Designing a minibinder against a Salmonella YlxR family protein

The target was a YlxR family protein from Salmonella enterica.

Target sequence: MMAEERQHDERSETGKPGPRRQCAGCAKRDFADDLVRVVLDPADGTLAVDLADSRFGRGAHVHASKDCMQKALRGGFAKVFKSKVEGSVESLGEQLSVRG

Starting minibinder sequence: SRRARVRAIVREALRELAKPGADARVYAREIRALRREGFSVRQLRAVARFLGFEEEIRAGLSPERRERVVERFLRVMDEVIAQ

Structure prediction before any mutation:
């Protein structure tokens, strides 16, 4: 093989649907499908995981790791949402197992 | 609860993959059941990545070994789902 194949290119069934997004924790770019989409719940300002891309509004993206989620909670989410945010790594981690 | 069950299944599979000679395919039935319950591939991959970096799984593993355990689970999950 002349070049290394990327997993996204091999698995792109007629164009990978997810754009590249910046992780709100580590600032590195990755495909959205490899990140966790997080939205701000307008009712109480809390963060909600949205892996089905079904919620309206601005989304922040973050790697599914404690380290990246901690960094995002420290400032990265607030920067993306331009407002204060409420949340915890524990809450975000538990939300990952909620139905899509 | 369903959330606790998903995490328990994935956590146990990761814990077993940390052992020598482990084969996570023994959990294939449970993974397929989770898919039938409505948990997407994207969701299960995110759960596995998140749990693979928890202290409960990381105990006694180098950073490189932790990454390999998660990658092994993701590959097995992809194989199970492709069937």
């Amino acid at each position: 093989m002349m070049a290394e194949e990327r997993q996204h290119d091999e698995r792109s069934e007629t164009g990978k649907p997810g754009p590249r997004r910046q992780c709100a924790g580590c600032a590195k770019r990755d495909f959205a499908d490899d990140l966790v989409r997080v939205v701000l719940d307008p009712a109480d300002g809390t963060l909600a995981v949205d892996l089905a891309d079904s919620r309206f509004g601005r989304g922040a993206h973050v790697h599914a790791s404690k380290d990246c989620m901690q960094k995002a909670l420290r400032g990265g989410f607030a920067k993306v949402f331009k407002s204060k945010v409420e949340g915890s790594v524990e809450s975000l981690g538990e939300q990952l197992s909620v139905r899509g | 609860s369903r959330r606790a069950r998903v995490r328990a299944i994935v956590r146990e599979a990761l814990r077993e993959l940390a052992k020598p000679g482990a084969d996570a395919r023994v959990y294939a039935r449970e993974i397929r059941a989770l898919r039938r319950e409505g948990f997407s591939v994207r969701q299960l991959r995110a759960v596995a990545r998140f749990l693979g970096f928890e202290e409960e799984i990381r105990a006694g593993l180098s950073p490189e070994r932790r990454e390999r355990v998660v990658e092994r689970f993701l590959r097995v999950m992809d194989e199970v789902i492709a069937q």

All structures and binding outcomes described here were computed rather than measured.

After the substitution Arg49Glu, the binder was predicted to hold the target more loosely than the starting design did. Arg49, in the binder's third helix, had formed a salt bridge with the target's Asp34. With glutamate there, the complex could not be modelled with confidence. Placing a negative charge near an aspartate may have caused repulsion, and arginine stayed.

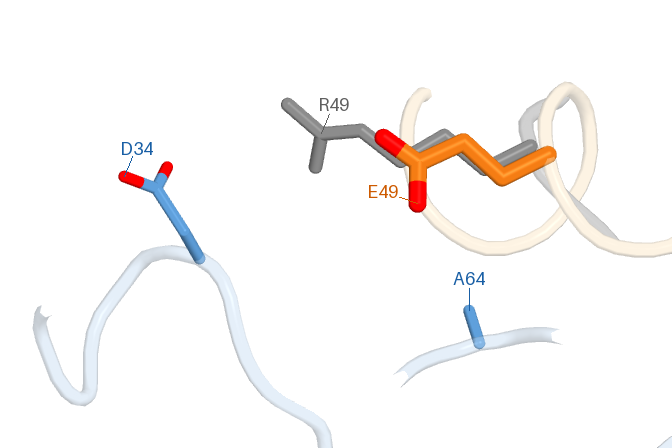
Arg49Glu laid onto the earlier design's pose, with the old side chain in gray, the new one in orange, and the target's Asp34 and Ala64 in blue. These views use one predicted model apiece and draw its polar contacts as dashes; the text follows the consensus of the predictions, so the two can differ.

The Phe50Tyr variant engaged the target less strongly in the prediction than the starting design did. Phe50, also in the third helix, had made a backbone-to-backbone hydrogen bond with the target's Ala64 and nestled among Ala64, Ser65, Met69, Val89, Gly93 and Leu96. Tyrosine gave no reliable bound arrangement, perhaps because this largely nonpolar pocket had no place for an added hydroxyl.

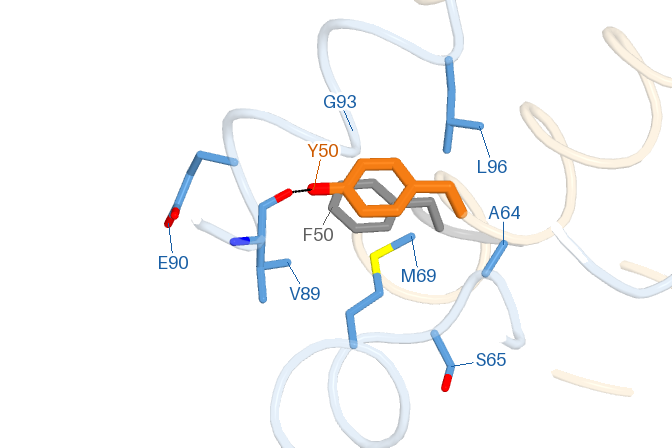
Phe50Tyr among target residues including Ala64, Met69, Val89 and Leu96.

Phe53Ser probably left the binder gripping the target far more tightly, according to the prediction. At the end of the third helix, phenylalanine had simply rested against the target's Ser65. Serine kept that contact and added a hydrogen bond to the backbone of the target's Lys66, suggesting that a small polar side chain suited this spot better than a bulky ring. This became the best design so far.

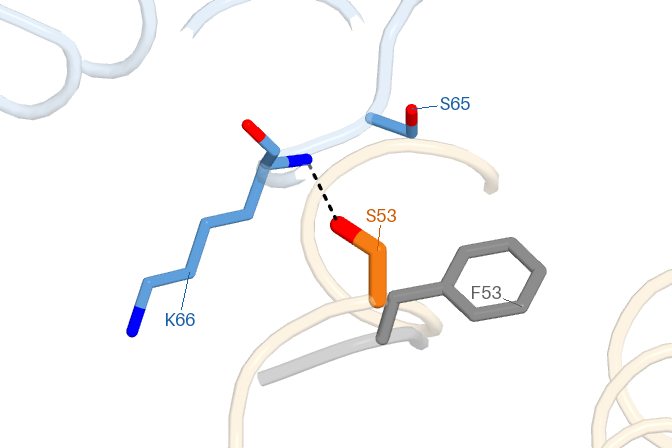
Phe53Ser beside the target's Ser65 and Lys66.

Next came Phe50Trp. It hurt predicted binding relative to the best design so far. Tryptophan preserved the backbone hydrogen bond to the target's Ala64 and most of the pocket contacts, but its packing shifted from Ala64 to Lys66. The larger ring system may have fitted less snugly, and it was not kept.

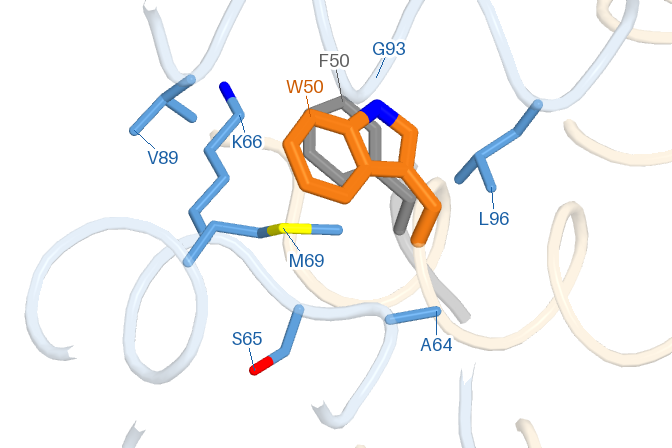
Phe50Trp among target residues including Ala64, Lys66, Met69 and Leu96.

When Phe50Ile was introduced, the computed verdict was a large impairment. Where phenylalanine had reached the target's Met69, Val89 and Leu96, isoleucine left the binder's placement uncertain. Being hydrophobic was evidently not enough: a shorter, branched side chain probably could not fill the space that the flat ring had occupied.

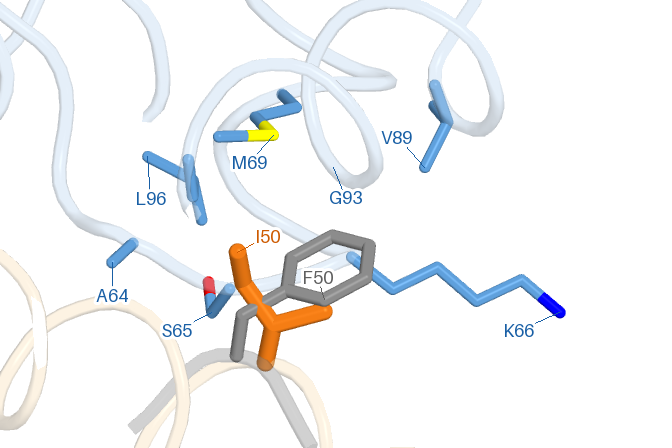
Phe50Ile laid onto the earlier design's pose, near target residues including Met69, Val89 and Leu96.

After Ala46Leu, the modelled binder held the target more tightly than the best design so far. From the third helix, alanine had only grazed the target's Val36, Leu51, Ala64 and Leu96. Leucine settled against Asp34, Val36 and Ala64, plausibly filling a gap. Elsewhere, the binder's Arg42 gained a salt bridge with the target's Asp33 and a hydrogen bond to its backbone, while Arg49 lost its bridge to Asp34. Leu46 was carried forward with Ser53.

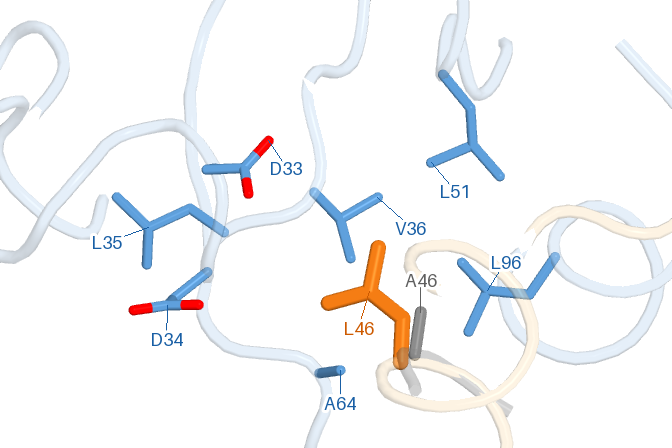
Ala46Leu with target residues including Asp34, Val36 and Ala64.

The Glu54Met variant was predicted to engage the target far less strongly than the best design so far. Glu54 sat in the loop after the binder's third helix and had no consistent contact with the target, yet methionine left no dependable model of the complex. The contacts did not explain this loss.

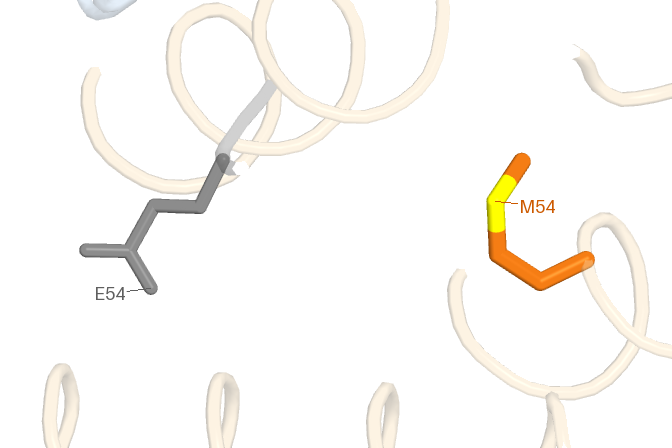
Glu54Met laid onto the earlier design's pose, with no target residue close enough to draw.

Arg42Asn probably loosened the binder's hold, judging by the prediction. From the third helix, Arg42 had formed a salt bridge with the target's Asp33 and hydrogen bonds to the backbones of Ala32, Asp33, Leu35 and Leu51. Asparagine merely brushed Asp33, presumably lacking the reach and charge to sustain that network. A backbone hydrogen bond from the binder's Glu37 to the target's Arg99 also disappeared. Arg42 stayed.

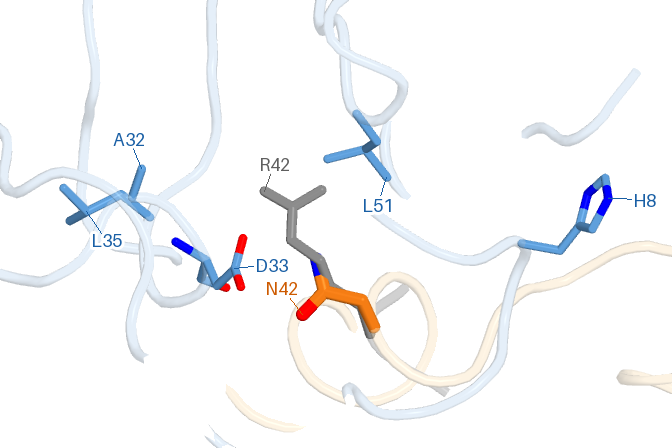
Arg42Asn with target residues including Ala32, Asp33, Leu35 and Leu51.

Consider Arg7His. It made little difference to predicted binding. Arg7, in the binder's first helix, had lain against the target's Glu94. Histidine kept that contact and hydrogen-bonded to the target's Ser97 and the backbone of Gly93, while the binder's Val6 also met Ser97. The new hydrogen bonds brought no clear net benefit, and the substitution was not adopted.

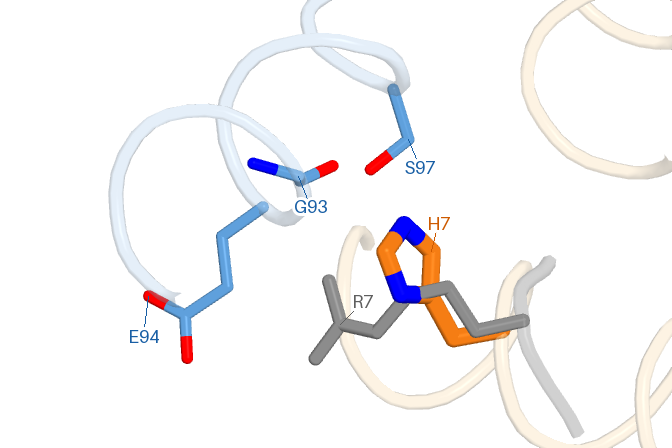
Arg7His beside the target's Gly93, Glu94 and Ser97.

With Arg7Lys introduced, the computed verdict was essentially no change. Where arginine had leaned on the target's Glu94, lysine formed a salt bridge with it and touched Ser97. This position seemed to tolerate several polar side chains, each finding its own contacts. The best design so far kept Arg7.

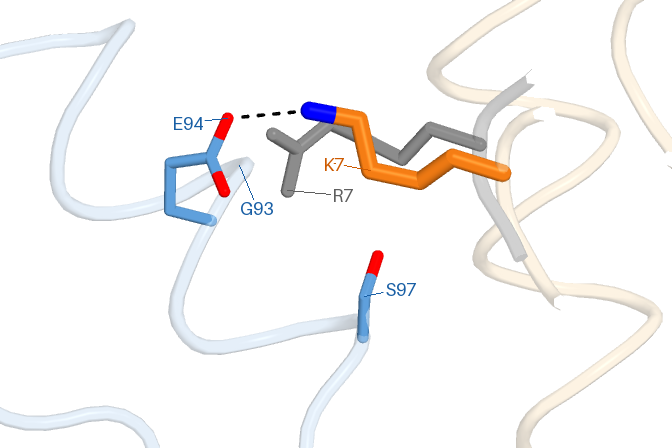
Arg7Lys beside the target's Gly93, Glu94 and Ser97.

After Arg49Phe, the binder's predicted hold was far looser than that of the best design so far. By this stage Arg49 only skimmed the target's Ala64, yet phenylalanine yielded no trustworthy bound structure. The salt bridge to the target's Asp34 had already gone, so direct contacts did not account for the preference for arginine.

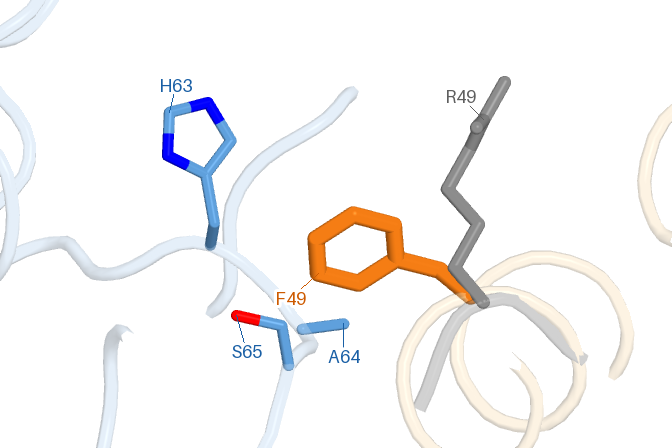
Arg49Phe laid onto the earlier design's pose, near the target's His63, Ala64 and Ser65.

The Leu46Phe variant was expected to engage the target about as strongly as the best design so far. Phenylalanine retained leucine's contacts with the target's Asp34, Val36 and Ala64, and extended to Leu35, Leu51 and Leu96. The site apparently had room for a ring, but leucine may already have supplied most of the benefit of filling it. Leu46 remained.

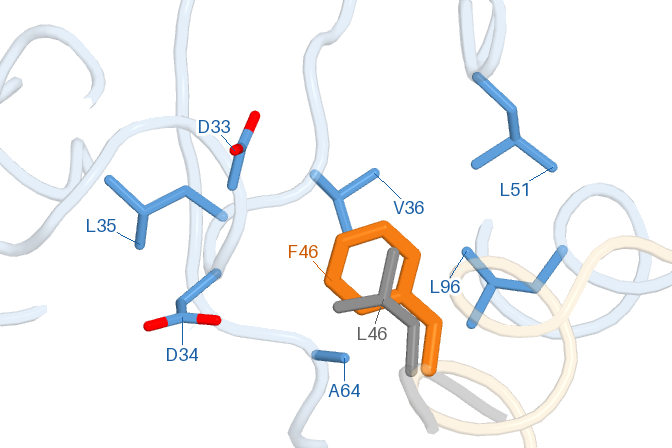
Leu46Phe with target residues including Asp34, Val36, Leu51 and Leu96.

Phe39Glu probably left the binder attached less tightly, going by the model. Phe39, in the loop before the third helix, had lain against the target's Arg99. Glutamate found no lasting contact, despite carrying the opposite charge to arginine. The binder also lost the hydrogen bonds from its Glu37 to Arg99 and from its Arg42 to the target's Ala32, although its Arg49 regained the bridge to Asp34. The ring, which was retained, may have helped hold the target's tail in place.

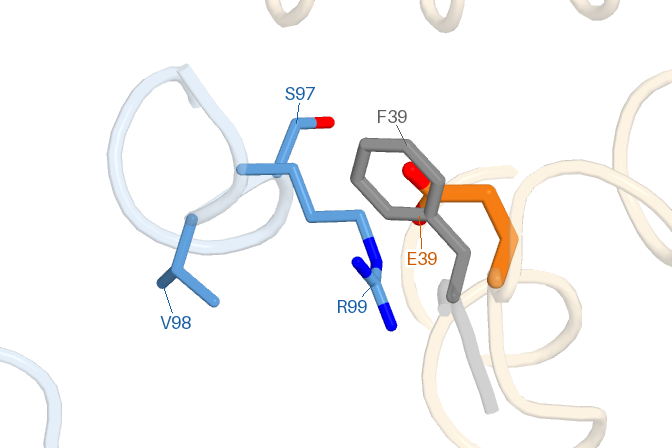
Phe39Glu beside the target's Ser97, Val98 and Arg99.

Then there was Gly52Val. It helped predicted binding. Neither glycine nor valine made a persistent target contact from this position in the third helix, so the effect was presumably indirect, perhaps through a less flexible backbone. Elsewhere, the binder's Arg45 gained a salt bridge with the target's Asp33 and a hydrogen bond to its backbone, and the binder's Val6 met the target's Ser97. A salt bridge between the binder's Arg58 and the target's Asp67 was lost. Val52 joined Leu46 and Ser53 in the best design so far.

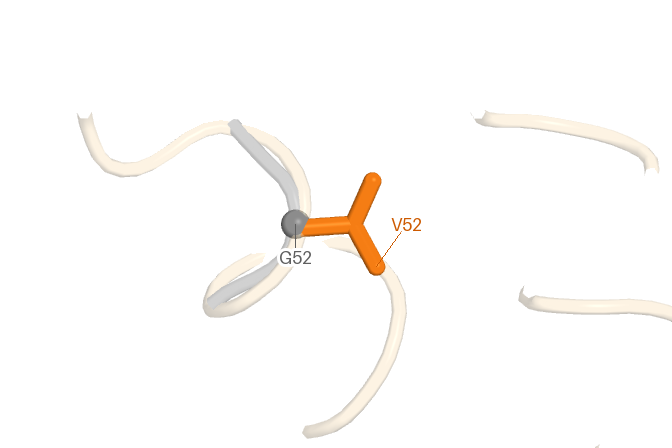
Gly52Val, with no target residue close enough to draw.

When Val47Ala was introduced, the predicted result was weaker binding. Val47, in the third helix, had pressed against the target's Leu96, and alanine no longer kept in touch with the target. Trimming the side chain likely removed useful hydrophobic packing, and valine stayed.

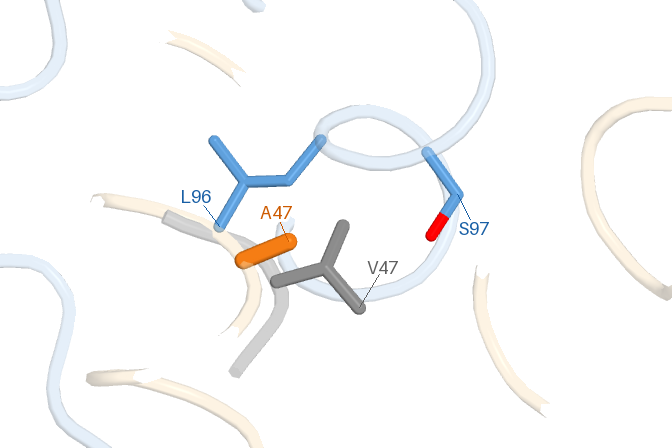
Val47Ala beside the target's Leu96 and Ser97.

After Glu55Pro, the binder was computed to hold the target more loosely than the best design so far. Glu55, in the loop after the third helix, had made no regular target contact, and proline came only into glancing contact with the target's Lys66. The contacts offered little explanation, though proline's rigid ring may have strained the loop.

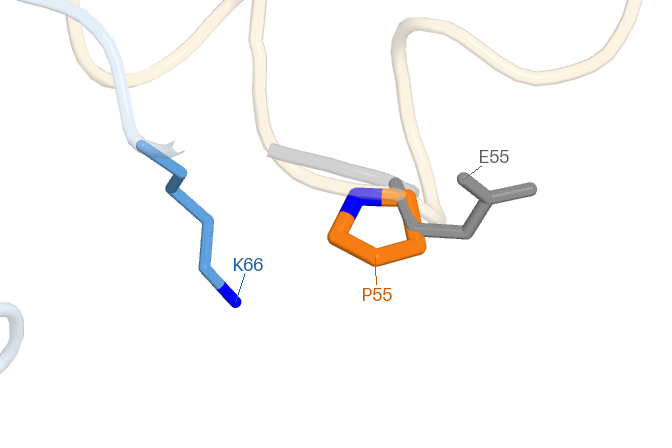
Glu55Pro near the target's Lys66.

The best design overall combined Ala46Leu, Gly52Val and Phe53Ser. It was predicted to bind far better than the starting design, and its interface was modelled with confidence.

Final sequence: SRRARVRAIVREALRELAKPGADARVYAREIRALRREGFSVRQLRLVARFLVSEEEIRAGLSPERRERVVERFLRVMDEVIAQ

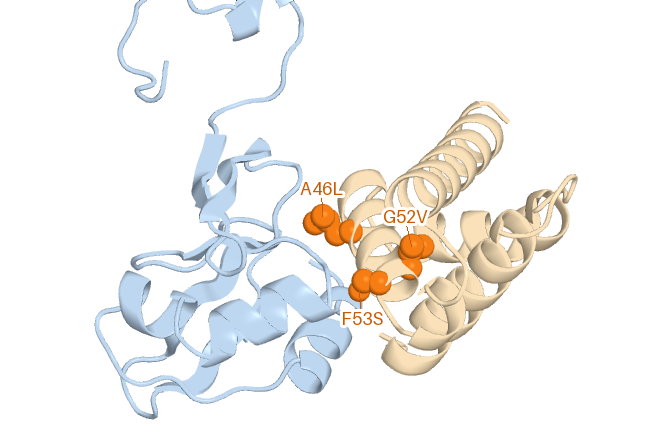
The final complex, with the target in pale blue, the binder in pale orange, and side chains that differ from the start as orange spheres.

Against this target, the predictions favored an interface carried mainly by the binder's third helix. Its nonpolar center called for phenylalanine at position 50, in the pocket lined by the target's Met69, Val89 and Leu96; leucine or phenylalanine at 46; and valine rather than alanine at 47. Around that center, Arg42 and Arg45 met the target's acidic loop at Asp33 and Asp34, and a small, polar serine at 53 reached the backbone of the target's Lys66. The binder's Gln43 bonded to the backbones of the target's Leu96 and Val98, although it, like Arg45, was never varied.

The predictions also favored phenylalanine over glutamate at binder position 39 and valine over glycine at 52, while position 7 accepted arginine, histidine or lysine. They argued against tyrosine, tryptophan or isoleucine at 50, asparagine at 42, and glutamate or phenylalanine at 49. They disfavored methionine at 54 and proline at 55 as well, so even positions with little or no target contact were not necessarily free to change.